# Mutational analysis of a minibinder against an Acidobacteriota ferredoxin subunit

A binding site made largely of loops and strands poses a mixed chemical problem: a binder must cover aromatic rings and small nonpolar side chains while accommodating charged groups and exposed backbone. The target here presents such a site. It is the ferredoxin subunit of nitrite reductase and ring-hydroxylating dioxygenase from Acidobacteriota, and the binder is a helical protein of 78 residues. All structures and outcomes described are computed predictions, not measurements, and real binding may differ.

Target sequence: MIVKLCDAKDLPAAGELKSFRGGKDFEICITPSQEGAGKLLAFDNRCPHQHAPLSAGHMDGCRVVCPYHAWSWDVTTGKSDNAADPDLPRYEVRQYGDEVFIQLPGSAG

Starting binder: SRIEMYEEFVFSAFMVYQEYLRTRKKGNLRKFLVEGERAVREMKREYPGLSPRGQRRLLQIRKTVEFFMRKMRKALRQ

A model of the two together, with the target as the first chain:
């Protein structure tokens, strides 16, 4: 399903993190890409390790670093440095004019 | 384990910095910085003796502690 996530004016600066509600069941972390103007990266705000809020963490290059225990994931692939670690869920996000929309898993399947 | 101890130290850094953001009181930043400098030195000493996986984990932990310490030092210079 496609959901309005936020107004474009509410986006954080490139390399910064901010979360928004994605419908009823999702909290989404957004960061504008430091490498490309206008490109947005969106992923689950819950750290795959213990569900800490990733938006309270920081970016180290292309990696989001969890504020609780410093686990990190590449936000362009969703992969940890350790293949045994769970992946970070990522979502398609697009800006249309002044609004930002996200593609989320839906009950309509 | 010692990795888990340092992971909990990251959480301590986060909590100290979050309290500063909420209250703007600087009292605990200086205390944490002393403890953080010690922890960073200890992590550097331990690094060569770890497995490659342990080294990757400890390095990420150390960089994260250093990130919070930089934020705290910046806050103290205001």
């Amino acid at each position: 399903m496609i959901v309005k996530l936020c107004d474009a004016k509410d986006l954080p600066a490139a390399g910064e993190l901010k979360s928004f509600r994605g419908g009823k069941d999702f909290e989404i972390c957004i960061t504008p890409s430091q490498e490309g103007a206008g490109k947005l990266l969106a992923f689950d705000n819950r750290c795959p390790h213990q569900h800490a809020p990733l938006s309270a963490g920081h970016m180290d290059g292309c990696r989001v670093v969890c504020p609780y225990h410093a686990w990190s994931w590449d936000v362009t692939t969703g992969k940890s440095d350790n293949a045994a670690d769970p992946d970070l869920p990522r979502y398609e996000v697009r800006q249309y004019g002044d609004e930002v929309f996200i593609q989320l898993p839906g009950s309509a399947g | 384990s010692r990795i888990e101890m340092y992971e909990e130290f990251v959480f301590s850094a986060f909590m100290v910095y979050q309290e500063y953001l909420r209250t703007r009181k600087k009292g605990n930043l200086r205390k944490f910085l002393v403890e953080g400098e010690r922890a960073v030195r200890e992590m550097k000493r331990e690094y060569p003796g770890l497995s490659p996986r342990g080294q990757r984990r400890l390095l990420q932990i150390r960089k994260t502690v250093e990130f919070f310490m930089r934020k705290m030092r910046k806050a103290l210079r205001q």

In the starting model, which is the first working design, binder helix 1 lies along the target loop containing Pro67, Tyr68 and His69. Helix 3 meets target His58, Asp60, Ala70 and Ser72.

## Design 1: F11M

F11M leaves predicted binding essentially unchanged and is not kept. In helix 1, binder Phe11 packs against target Tyr68 and shares a backbone-to-backbone hydrogen bond with it. Methionine preserves both interactions, suggesting that a flexible nonpolar chain can stand in for the ring.

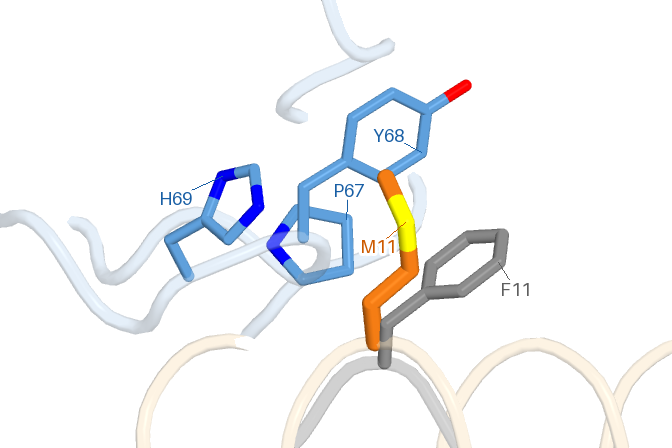
F11M is shown with the old side chain in gray, the new one in orange, and target Pro67, Tyr68 and His69 in blue. These views use one predicted model apiece and draw its polar contacts as dashes; the description keeps to bonds found in a majority of the models.

## Design 2: F14L

F14L is predicted to weaken binding. Binder Phe14, a turn further along helix 1, rests against target Ala56, Pro67 and Tyr68. Leucine keeps the contacts with Pro67 and Tyr68 but no longer reaches Ala56, so it probably covers too little of this patch. Phe14 stays.

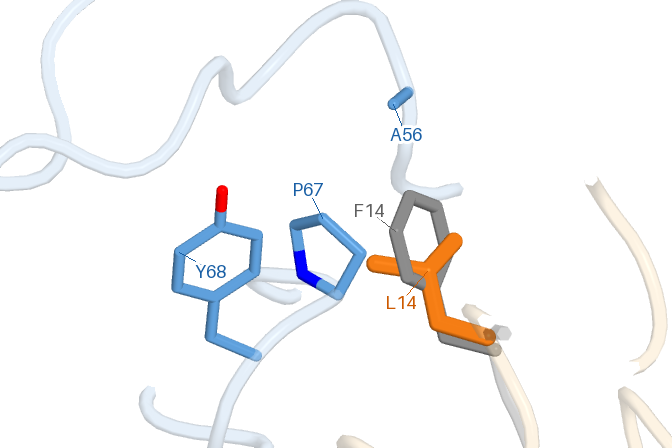
F14L is shown beside target Ala56, Pro67 and Tyr68.

## Design 3: F14Y

F14Y is predicted to strengthen binding and enters the working design. Like phenylalanine, binder Tyr14 spans target Ala56, Pro67 and Tyr68, offering a flat ring suited to packing against proline and other aromatics. The added hydroxyl has no identified hydrogen-bond partner, so the contacts alone do not explain the gain.

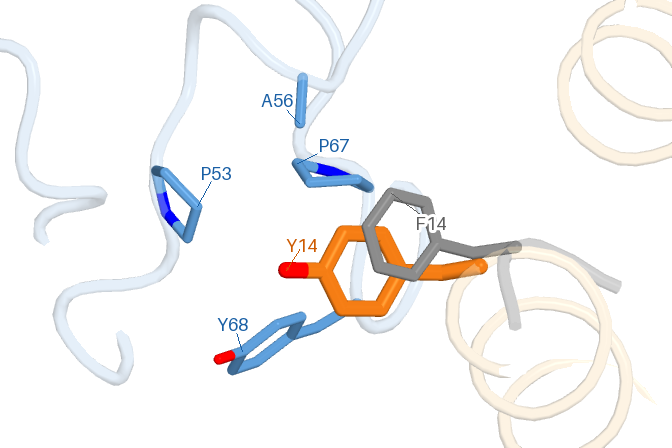
F14Y is shown with target Pro53, Ala56, Pro67 and Tyr68.

## Design 4: E8W

With E8W, predicted binding is reduced, and the mutation is dropped. Binder Glu8 in helix 1 forms a hydrogen bond to target His69, whereas tryptophan finds no lasting contact. The exchange apparently gives up a useful polar interaction without any packing in return.

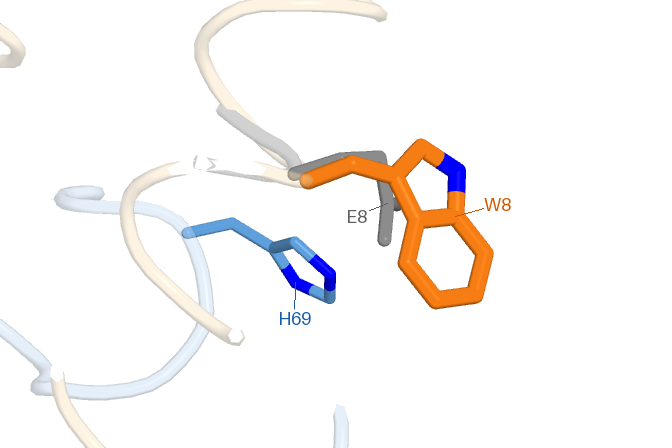
E8W is shown near target His69.

## Design 5: E4P

E4P outperforms the working design in silico and is carried forward with F14Y. Neither glutamate nor proline at this helix 1 position touches the target consistently, but binder Val10 regains a contact with target Ala70 seen in the starting model. Proline restricts the backbone and is often tolerated at the start of a helix, so it may act indirectly by adjusting how helix 1 sits.

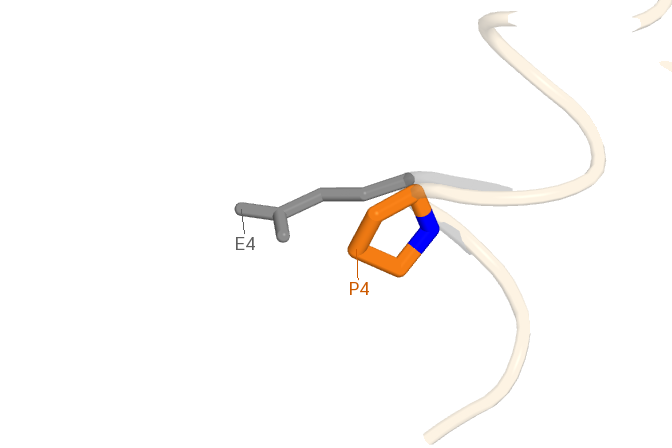
E4P is shown with no target residue close enough to be drawn.

## Design 6: F9I

Predicted binding is about unchanged by F9I, and the working design retains Phe9. This helix 1 position makes no persistent target contact with either side chain, which fits the neutral result of exchanging one hydrophobic residue for another.

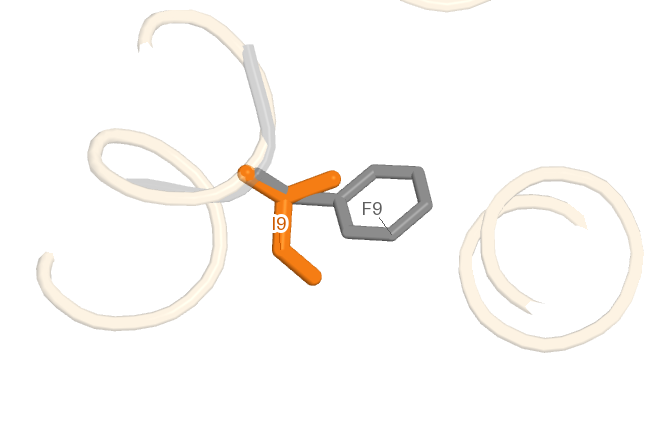
F9I is shown on the binder, with no target residue within drawing range.

## Design 7: F11W

F11W underperforms in silico and is set aside. Binder Trp11 keeps the backbone hydrogen bond and packing with target Tyr68, but nearby binder Tyr14 loses contact with target Ala56. The larger indole may shift the helix enough to disturb that neighbor's fit.

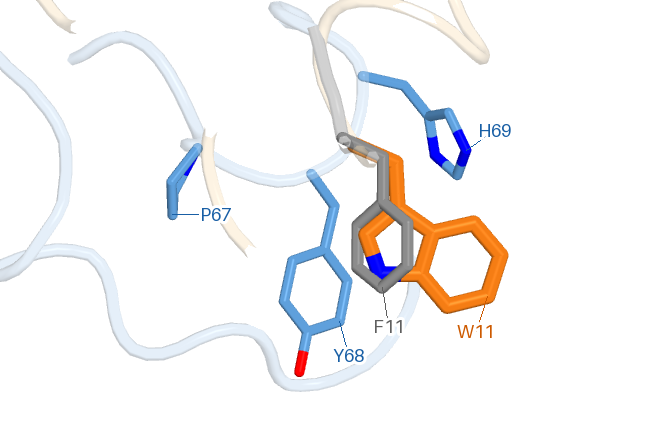
F11W is shown alongside target Pro67, Tyr68 and His69.

## Design 8: Y14Q

Y14Q is predicted to weaken binding greatly, so Tyr14 remains. The binder can no longer be placed reliably on the target, leaving the new contacts unknown. Glutamine is polar and flexible, and probably cannot replace the broad ring that covers target Ala56, Pro67 and Tyr68.

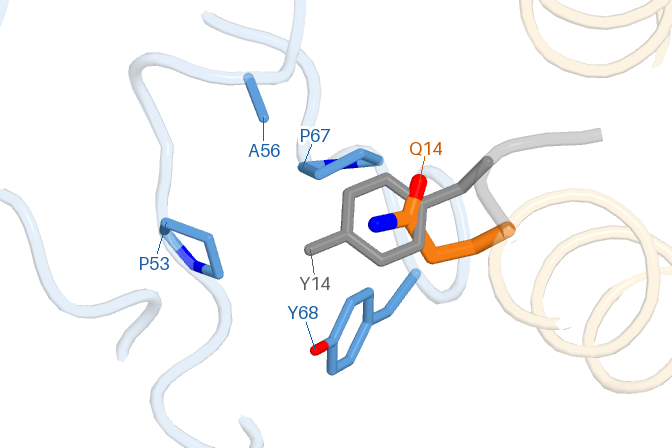
Y14Q is shown with target Pro53, Ala56, Pro67 and Tyr68.

## Design 9: T64Y

T64Y sharply reduces predicted binding and is rejected. Binder Thr64 in helix 3 sits against target His58 and Ala70, while the tyrosine variant yields no dependable bound arrangement. A plausible reason is that the helix approaches the target too closely here to admit an aromatic ring.

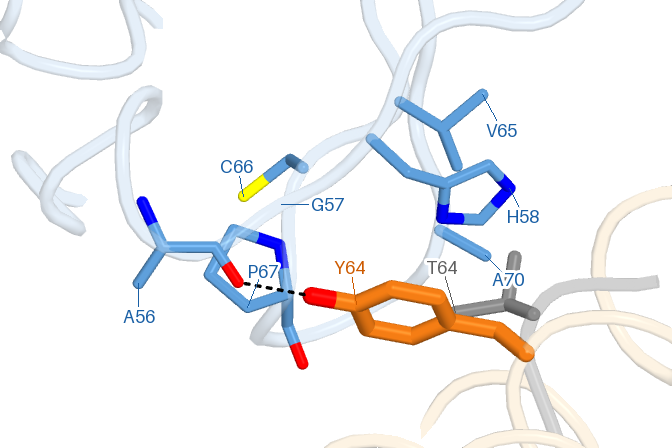
T64Y is shown among target residues including His58, Val65, Pro67 and Ala70.

## Design 10: T64N

T64N underperforms by a wide margin in silico, and Thr64 is retained. The binder's position becomes uncertain, so no replacement for threonine's packing against target His58 and Ala70 can be identified. Asparagine is only modestly larger, which suggests that shape and polarity also matter: it carries a planar amide and lacks threonine's methyl group.

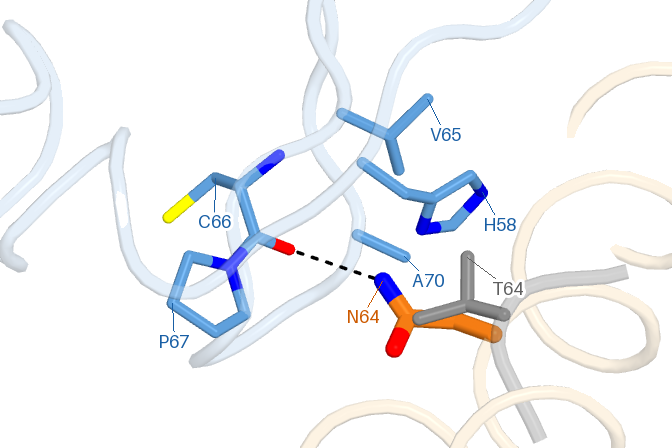
T64N is shown with target His58, Val65, Cys66, Pro67 and Ala70.

## Design 11: Q60L

With Q60L, predicted binding is improved, and the working design becomes E4P+F14Y+Q60L. Binder Gln60 in helix 3 forms hydrogen bonds to target Ser72 and the backbone of target Ala70. Leucine instead packs against target Asp60 and Val65, while binder Val10 loses its contact with Ala70. Covering nonpolar surface here appears to be worth more than the lost hydrogen bonds, perhaps because water can satisfy those polar groups equally well.

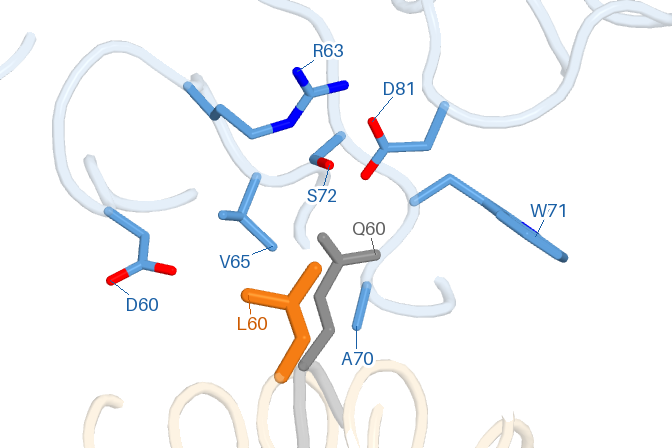
Q60L is shown among target residues including Asp60, Val65, Ala70 and Ser72.

## Design 12: F68T

F68T is predicted to weaken binding and is not adopted. In the working design, binder Phe68 in helix 3 lies against target Pro67, but threonine makes no stable contact. Binder Thr64 also loses a hydrogen bond to target His58, and binder Phe67 loses its packing against target Gly57. The Phe68 ring may therefore help seat this stretch of helix. Renewed contact between binder Val10 and target Ala70 does not make up the difference.

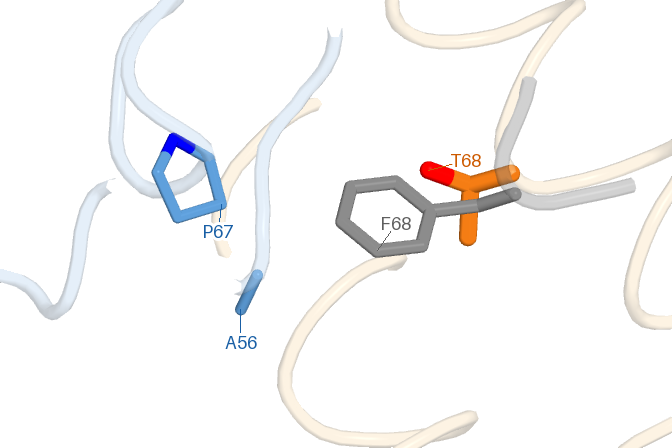
F68T is shown near target Ala56 and Pro67.

## Design 13: F11L

F11L performs on a par with the working design in silico, so Phe11 stays. Binder Leu11 maintains the backbone hydrogen bond and packing with target Tyr68 and adds contact with His69, without evident benefit. Together with the methionine and tryptophan variants, this suggests that moderate hydrophobic bulk suffices here.

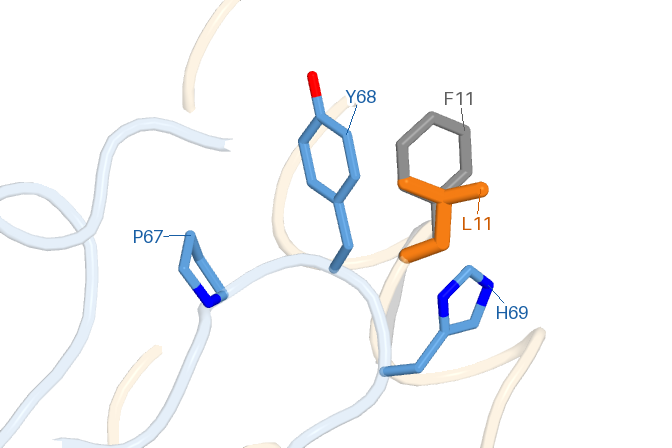
F11L is shown beside target Pro67, Tyr68 and His69.

## Design 14: T64I

Predicted binding is greatly reduced by T64I, which is discarded. In the working design, binder Thr64 hydrogen-bonds to target His58 as well as packing against His58 and Ala70. The isoleucine variant has no trustworthy docked structure. Isoleucine keeps threonine's branching but is larger and lacks the hydroxyl, so crowding, the missing hydrogen bond or both may be responsible.

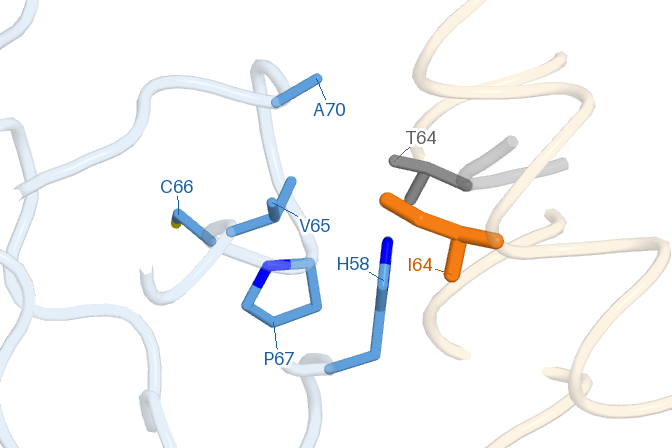
T64I is shown with target His58, Val65, Cys66, Pro67 and Ala70.

## Design 15: T64W

T64W is predicted to weaken binding severely and is not kept. No well-defined complex emerges. The indole probably cannot fit where binder Thr64 meets target His58 and Ala70, consistent with the other enlargements at this position.

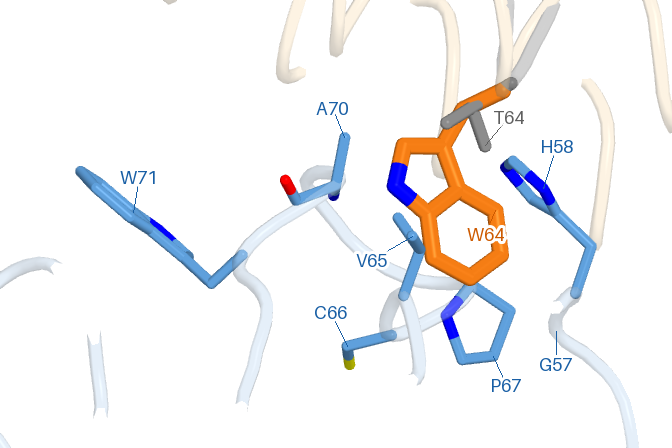
T64W is laid onto the earlier design's pose, among target residues including His58, Val65, Ala70 and Trp71.

## Design 16: F68E

F68E underperforms in silico, leaving Phe68 in place. Glutamate gives up the packing against target Pro67 and only grazes target Ala56. As with F68T, binder Val10 regains target Ala70, while binder Thr64 loses its hydrogen bond to target His58 and binder Phe67 parts from target Gly57. The shared pattern points to loss of the hydrophobic ring, more than the added charge, as the likely cause.

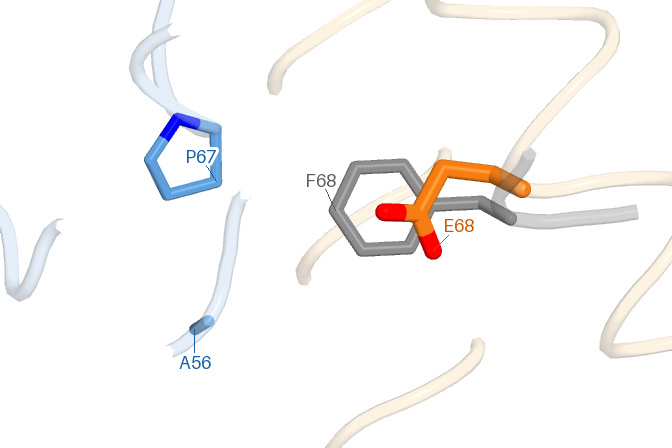
F68E is shown beside target Ala56 and Pro67.

## Design 17: T64S

T64S reduces predicted binding, and the working design keeps Thr64. Serine retains a hydroxyl, yet it only brushes target His58, Val65 and Ala70, and the hydrogen bond to His58 is absent. Threonine's methyl group may both fill space and orient the hydroxyl. The penalty is milder than for the larger replacements, as expected for a confined site.

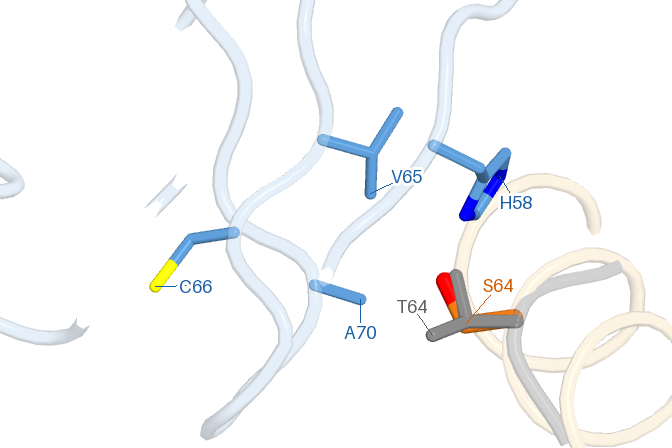
T64S is shown with target His58, Val65, Cys66 and Ala70.

## Final design and interface preferences

The best design is E4P+F14Y+Q60L, from Design 11, and its predicted binding is greatly improved over the start.

Final binder: SRIPMYEEFVFSAYMVYQEYLRTRKKGNLRKFLVEGERAVREMKREYPGLSPRGQRRLLLIRKTVEFFMRKMRKALRQ

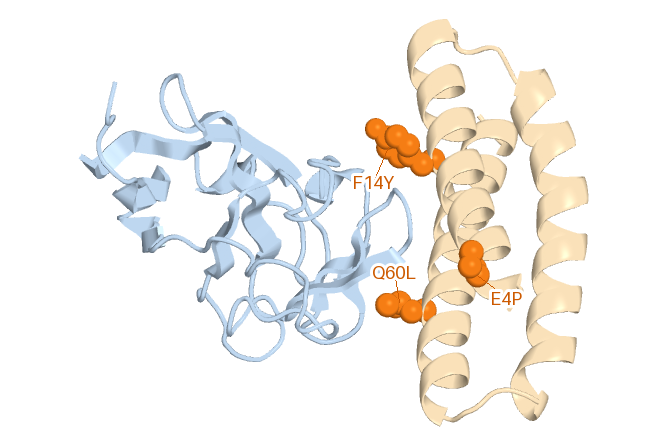
The whole final complex is shown with the target in pale blue, the binder in pale orange, and the side chains changed by E4P+F14Y+Q60L as orange spheres.

On binder helix 1, the predictions favor an aromatic ring at position 14, preferably tyrosine, which in the final model covers target Pro53, Ala56, Pro67 and Tyr68. Position 11 accepts phenylalanine, methionine or leucine against target Tyr68, and Glu8 supplies a hydrogen bond to target His69. Proline is favored at position 4, apparently for an indirect effect.

On helix 3, they favor threonine at position 64 over every alternative tried, probably because it combines a close fit with a hydrogen bond to target His58. Hydrophobic residues flank it, with binder Leu60 against target Val65 and binder Phe68 against target Pro67. Binder Arg57 bonds to the backbone of target His69 and Ala70, binder Lys63 forms a salt bridge with target Asp60, and binder Phe67 covers target Gly57 and His58, although no mutation tests these positions.

The predictions argue against leucine or glutamine at binder position 14, tryptophan at 8 or 11, and polar replacements for Phe68. Most consistently, they disfavor anything larger than threonine at position 64.